The target was an antitoxin Xre/MbcA/ParS-like toxin-binding domain-containing protein from Vibrio ishigakensis, and the sequence used may be just one domain of it. The site lay near its N-terminus, on two helical stretches and the loops beside them, where aliphatic side chains are interspersed with polar and acidic ones.

Target sequence: MQSQLDKSIQILSTWGANASQVEAILTSEFIQSELETRTKHIIAIQECLELLFSEQKRRVEFMAKKNKSALFPTKKPLEIISSGSLHDLEEVHAKVRSMVCI

The binder was a 126-residue nanobody, numbered here sequentially along the chain and not by an antibody scheme.

Starting sequence: QVQLVESGGGLVQPGGSLRLSCAASGSIFSEYYMGWYRQAPGKQRELVAHILPNGVPLYADSVKGRFTISRDNAKNTVYLQMNSLKPEDTAVYYCNEQKPYGGIRGFLSGNAGGSWGQGTQVTVSS

Co-folded model of the target and the binder:
């Protein structure tokens, strides 16, 4: 759990998350099973991005910058998951994963 | 008992720079989350930056891009490089250390289980 949590925080920071955004997504107020679920989604999103983009710069741009893909037409993916909603995190994960598979 | 000693505060003009240092006693520094907090008169203490044991930094939105936190585990020291200083950065800056509980416990609250330094005054004024 601790190493997965640290890895997830590292991933979020790499995408450009600030401390408030990290707290919203991975608050210490969540019980351990909730944190495990959230860290698995964050790690899996990064794994999908690694399959989609060879350069980290492009993965960061996808997550943190405006993009006009049909899957994320108005909000940056990082902005969506920063709501702190598990549903929003799951939705971003599902959308990114759909881009990997044809 | 862990002791934290801050240094590097002072008076600086807007647009100037300061580098804060926090030396921690003890051989377990590499396991600790280290952070800088600040408190202006009449305001609540707020997070400025945290740095994870592995060197990953996190910043408050108000300082992102201007401040850089770093750590030297060999010297048990954490640093805060503050650039492009503004009058609103005026505050007492406190060093904090805490062991991870859940990895993020106390990031924003300055959690009750952590250790605090005595603080160093930073004043940004023309």

Nobody measured binding; every structure and outcome described here was computed. The starting design could not be placed on the target with confidence. A script chose the mutations, and each trial was built on the running best and compared with it.

Trial 1 made L52F in CDR2, where the leucine had no contacts that could be trusted, since the starting pose was itself uncertain. The modelled interaction got stronger, and the variant became the running best. Phe52 lay against the target's Ile9 and Gln10. A flat aromatic ring can cover both a branched hydrocarbon and the methylenes of a glutamine, and that broader surface probably gave the nanobody a definite place to sit.

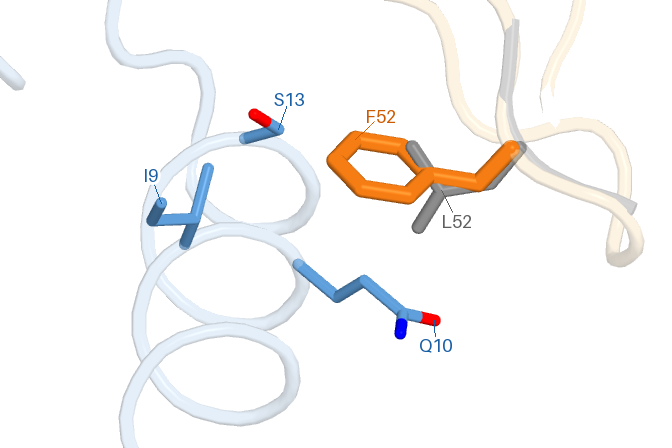
L52F beside the target's Ile9, Gln10 and Ser13, with the old binder laid onto the new pose, the old side chain in gray, the new one in orange and target residues in blue. In every panel, a dashed line is a polar contact in that particular model; the text follows the consensus of the predictions, so the two can differ.

In trial 2 the mutation was I104L, at a CDR3 isoleucine that rested on the target's Ile9, Leu26 and Ser28. The modelled interaction was essentially unchanged, so the running best stayed as it was. The leucine leaned instead on the target's Leu5 and Ile9. The two isomers have the same volume and similar hydrophobicity, and one set of nonpolar contacts seems to have been traded for another of similar worth.

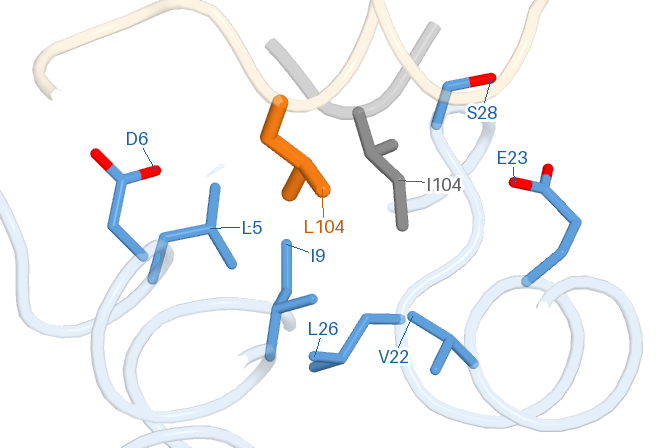
I104L among target residues including Leu5, Ile9, Leu26 and Ser28.

Trial 3 combined K99S+P100G+Y101I+I104L, all in CDR3. Lys99 had made no lasting contact with the target, Pro100 had grazed its Asp6, Tyr101 had grazed its Gln2, and Ile104 had the contacts just described. This time the modelled interaction became much stronger, and all four mutations were carried forward. Ile101 made a backbone hydrogen bond to the target's Asp6 and nestled against Asp6 and Ile9, while Leu104 lay on Leu26 and Thr27. Ser99 still had no steady partner, and Gly100 only brushed Asp6. Elsewhere, the binder's Asp61 settled against the target's Ser20, and its Leu58 left Ala19.

Exchanging proline for glycine may have freed the loop to bring an aliphatic side chain onto the helix. No single mutation can be credited, though, and the only one tested alone, I104L, had made little difference.

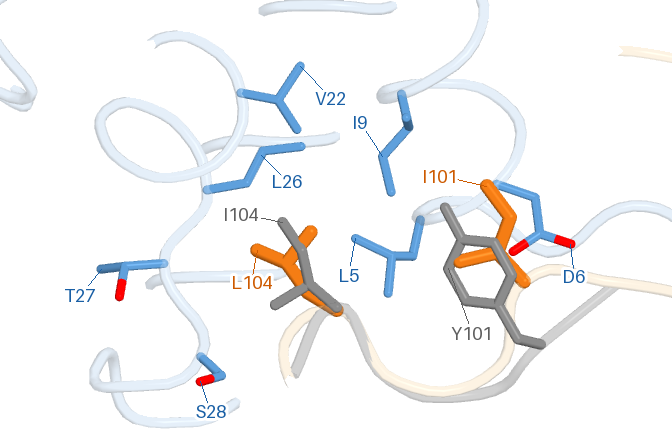
Y101I and I104L with target residues including Asp6, Ile9, Leu26 and Thr27.

Trial 4 introduced G102H at the next position along the loop, where the glycine had skimmed the target's Leu5 and Asp6. The modelled interaction came out much weaker, and the mutation was dropped. His102 made only glancing contact with the target's Gln2. The binder's Leu104 picked up Ile9, but Ile101 lost its backbone hydrogen bond to Asp6, and Asp61 lost both its packing against Ser20 and its hydrogen bond to that residue's backbone. Glycine probably allowed a close approach or a backbone turn that histidine could not, with effects reaching across the interface.

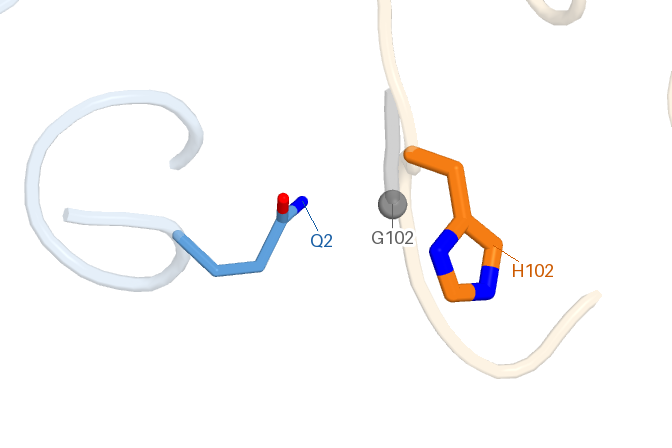
G102H and the target's Gln2.

Trial 5 turned to CDR1 with Y32M, replacing a tyrosine that had no consistent contact with the target. The result was a stronger modelled interaction, and this design took over as the running best. Met32 made no steady contact either, so the contacts do not explain the gain. An indirect effect on how the binder's loops sit is possible.

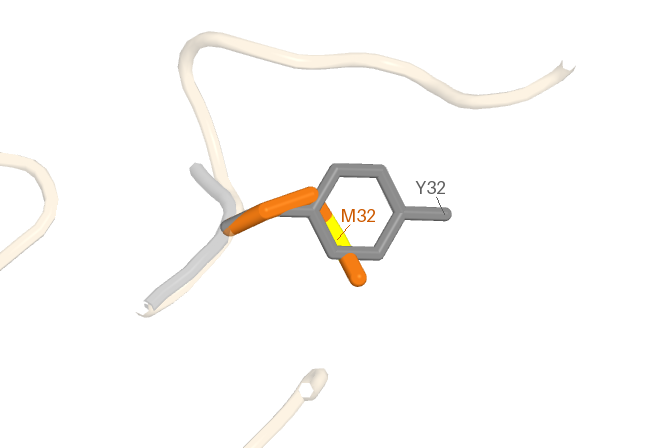
Y32M, with no target residue close enough to be drawn.

For trial 6, P57S replaced a CDR2 proline that lightly touched the target's Ser13. It weakened the modelled interaction greatly and was not kept. Ser57 formed a backbone hydrogen bond to Ser13, but the binder's neighbouring Val56 came away from the target's Thr14. Proline restricts the backbone, and it may have held this part of CDR2 in a shape worth more than the new hydrogen bond.

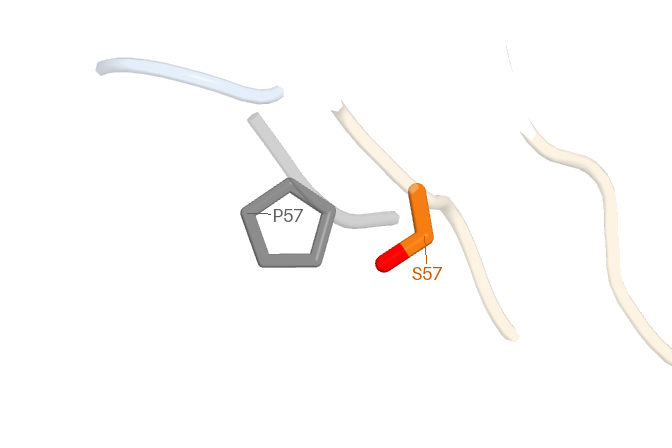
P57S, with no target residue near enough to be shown.

Trial 7 tested Y33R in CDR1, where the tyrosine was hydrogen-bonded to the target's Gln2. The modelled interaction became far weaker, leaving the running best in place. Arg33 formed a salt bridge with the target's Asp6, and the binder gained hydrogen bonds from Asn54 to Gln10 and from the Pro57 backbone to Ser13, along with packing of Leu58 against Ala19. Against that, Val56 lost Ser13 and Thr14, and Asp61 lost its hydrogen bond to the Ser20 backbone. The charge pairing looked attractive, but it apparently came with a shift in the pose that cost more than it supplied.

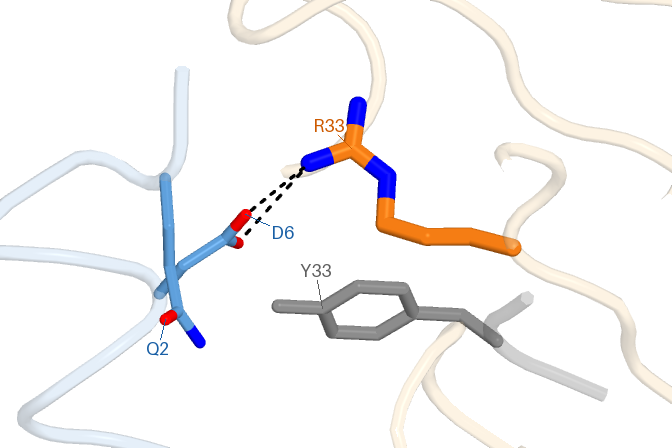
Y33R with the target's Gln2 and Asp6.

Trial 8 was G103W, at a CDR3 glycine that just reached the target's Leu5. Here the modelled interaction weakened sharply, and the glycine was retained. The tryptophan found no stable partner on the target, while the binder's Tyr33 lost its hydrogen bond to Gln2 and Asp61 its packing against Asn18. As at position 102, a bulky residue probably distorted a stretch of loop that relied on glycine's small size or flexibility.

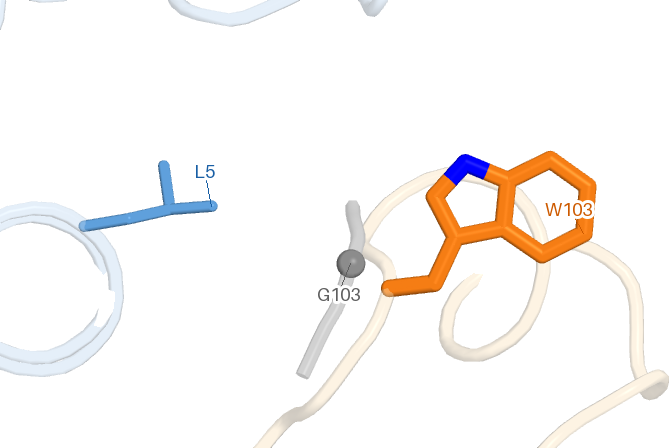
G103W and the target's Leu5.

In trial 9, Y59E changed a CDR2 tyrosine whose backbone was hydrogen-bonded to the backbone of the target's Ala19. A much weaker modelled interaction followed, and the variant was set aside. It could no longer be docked with confidence, so no new contacts could be read from it. Glutamate can make the same main-chain bond in principle, which suggests that the ring had another job, perhaps bracing this part of the nanobody. The added negative charge may also have contributed.

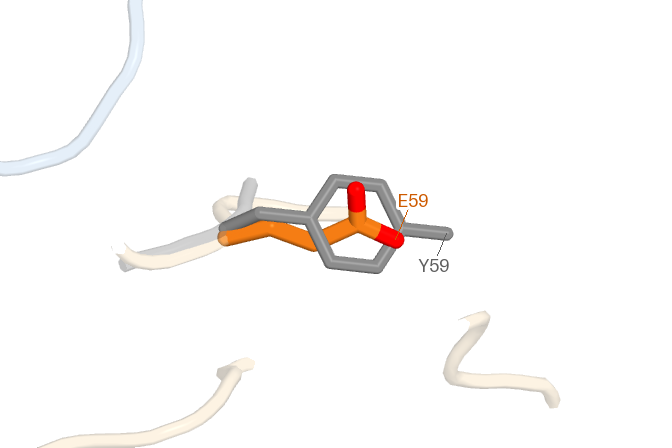
Y59E, with no target residue within drawing distance.

Trial 10 made F107Y in CDR3, where the phenylalanine sat against the target's Ile9. The modelled interaction got weaker, and the running best did not change. Tyr107 kept only a marginal contact with Ile9. A hydroxyl needs room and a polar partner, and it may have drawn the ring away from this hydrophobic spot.

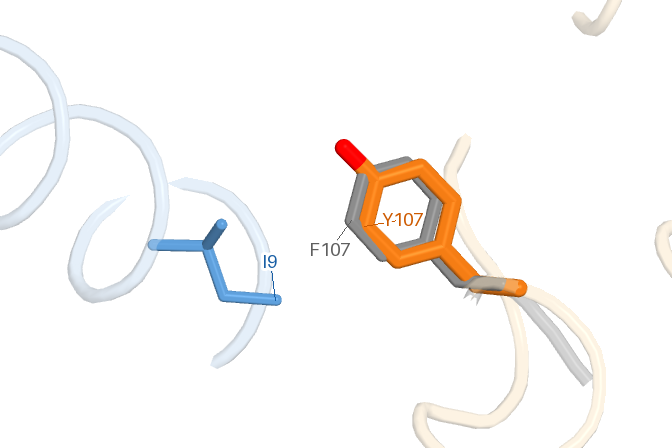
F107Y beside the target's Ile9.

Next door, trial 11 tried L108M on a leucine that lay against the target's Glu23. This left the modelled interaction about as strong as before, and the mutation was not carried forward. Met108 spread over the target's Ala19 and Val22 as well as Glu23. Touching more residues brought no clear benefit, possibly because the longer, more flexible chain gave up more freedom in doing so.

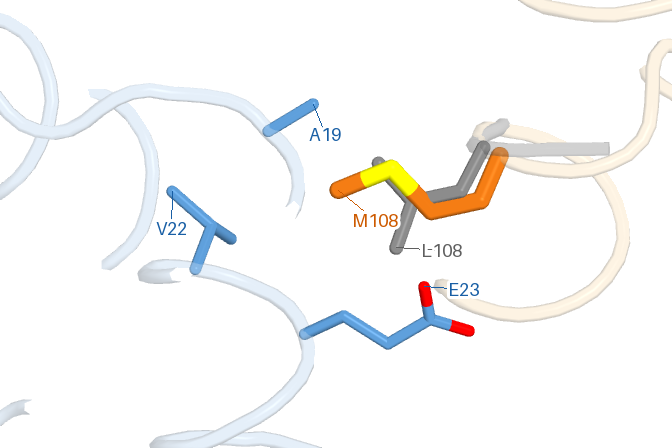
L108M with the target's Ala19, Val22 and Glu23.

Trial 12, F52L, put the original leucine back in place of the phenylalanine that covered the target's Ile9 and Gln10. The modelled interaction was far weaker for it, and Phe52 stayed. The pose became uncertain again, even with the CDR3 and CDR1 mutations present. That agreed with trial 1 and suggested that the ring was an anchor for which the other changes could not substitute.

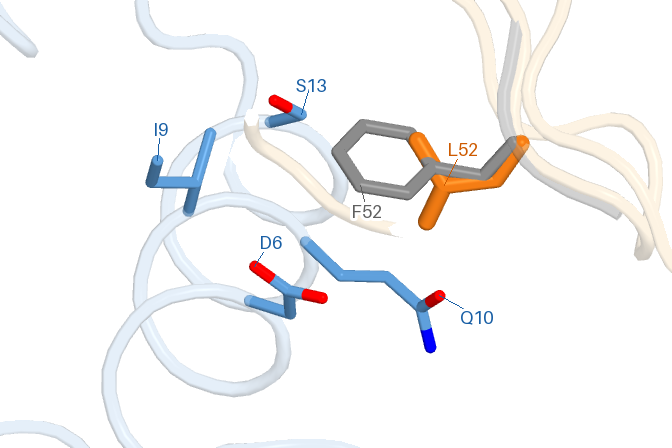
F52L near the target's Asp6, Ile9, Gln10 and Ser13, with the variant laid onto the earlier design's pose.

Trial 13 brought together Y33E+V56A+Y59F+L108F. Beforehand, Tyr33 was hydrogen-bonded to the target's Gln2, Val56 rested on Ser13 and Thr14, Tyr59 shared a main-chain hydrogen bond with Ala19, and Leu108 met Glu23. Together they made the modelled interaction weaker, and none was kept. Glu33 sat close to the like-charged Asp6 of the target, and Ala56 reached only Ser13. Phe59 preserved the bond to Ala19, and Phe108 covered Ala19, Val22 and Glu23. New packing also appeared between the binder's Phe52 and Ser13, Asn54 and Gln10, and Leu58 and Ala19. Charge repulsion and the trimmed valine were plausible costs, but the four effects could not be separated.

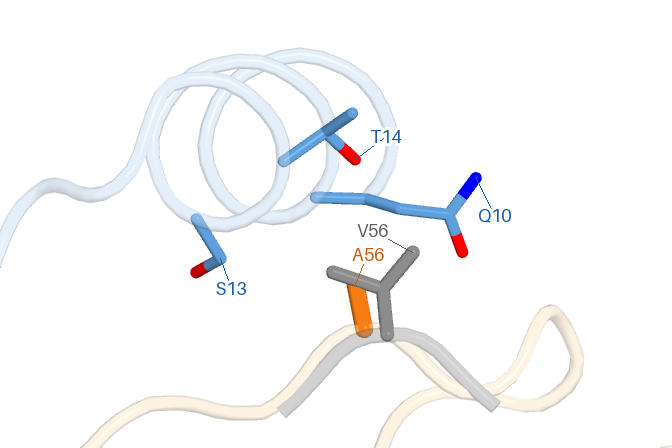
V56A with the target's Gln10, Ser13 and Thr14.

Trial 14 used F52Y to add a hydroxyl to the ring lying on the target's Ile9 and Gln10. The modelled interaction grew much weaker, and the variant was discarded. As with leucine, no reliable pose emerged. Being aromatic was evidently not enough: leucine may have been too small to fill the space, and tyrosine too long or too polar at its tip.

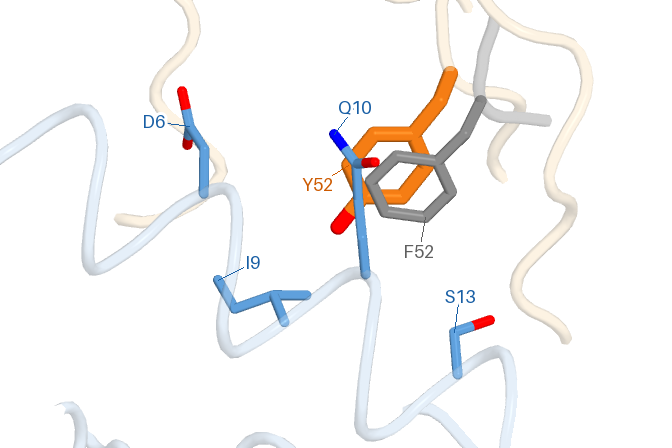
F52Y beside the target's Asp6, Ile9, Gln10 and Ser13.

Trial 15 made Y59R at the tyrosine paired through its backbone with the target's Ala19. The running best stood, because the modelled interaction was greatly weakened. Arg59 kept the main-chain bond, but the binder's Lys64 lost its hydrogen bond to the backbone of the target's Gly16. Since both charges had now fared badly, while phenylalanine had appeared in a combination that lost less, an uncharged ring probably helped to position this segment.

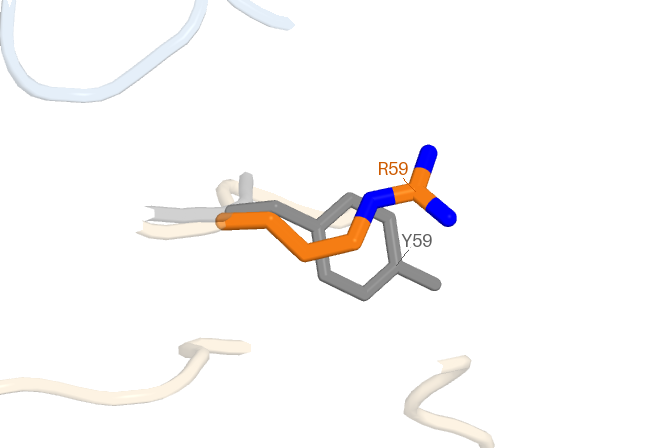
Y59R, with no target residue close enough to appear.

In trial 16, Y33L replaced the tyrosine that hydrogen-bonded to the target's Gln2. The modelled interaction got weaker, and the tyrosine was kept. Leu33 had no steady contact with the target. The binder's Arg105 gained a hydrogen bond to Ser28, but Asp61 lost its packing against Ser20. Like arginine and glutamate, leucine did not reproduce the bond to Gln2, which suggested that tyrosine's reach and neutral polar tip suited this position.

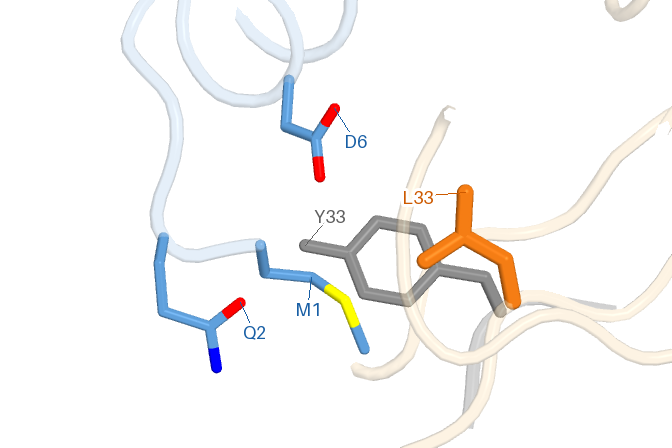
Y33L with the target's Met1, Gln2 and Asp6.

The best design overall was the one from trial 5, carrying Y32M+L52F+K99S+P100G+Y101I+I104L. Its modelled interaction was far stronger than that of the starting design, and its interface was predicted with confidence.

Final sequence: QVQLVESGGGLVQPGGSLRLSCAASGSIFSEMYMGWYRQAPGKQRELVAHIFPNGVPLYADSVKGRFTISRDNAKNTVYLQMNSLKPEDTAVYYCNEQSGIGGLRGFLSGNAGGSWGQGTQVTVSS

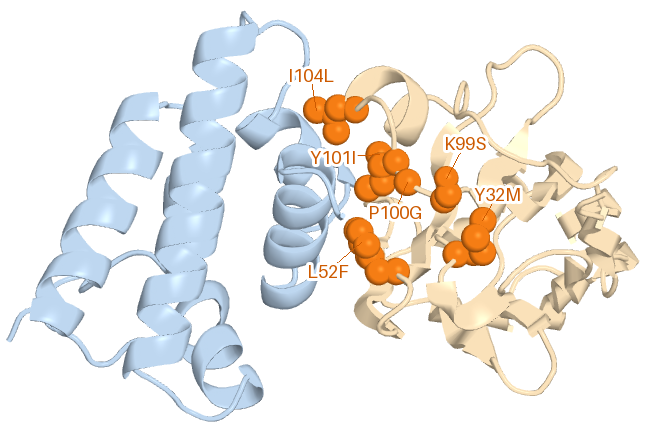
The whole final complex, with the target in pale blue, the binder in pale orange and the side chains that differ from the start as orange spheres.

For this target, the predictions favored a hydrophobic cluster around its Ile9, supplied by the binder's Phe52, Ile101 and Phe107. Phenylalanine was preferred to tyrosine at both 52 and 107, and to leucine at 52. Ile101 also bonded to the target's Asp6 through its backbone, though its contribution was never isolated. Nearby, Leu104 met the target's Leu26 and Leu108 its Glu23, and these positions tolerated similar nonpolar residues, isoleucine at 104 and methionine at 108.

Along the rest of the site, the favored design laid Val56 on the target's Ser13 and Thr14, and Leu58 on Ser13 and Asn18. Hydrogen bonds ran from Tyr33 to the target's Gln2, from the Tyr59 backbone to Ala19, and from the framework residues Asp61, to Asn18 and Ser20, and Lys64, to the Gly16 backbone. The predictions also favored the loop-shaping Pro57, Gly102 and Gly103, and methionine over tyrosine at 32 for reasons the contacts did not reveal. They argued against bulk at the two glycines, against a charge at 33 or 59, and against chasing a new salt bridge or hydrogen bond at the expense of existing packing.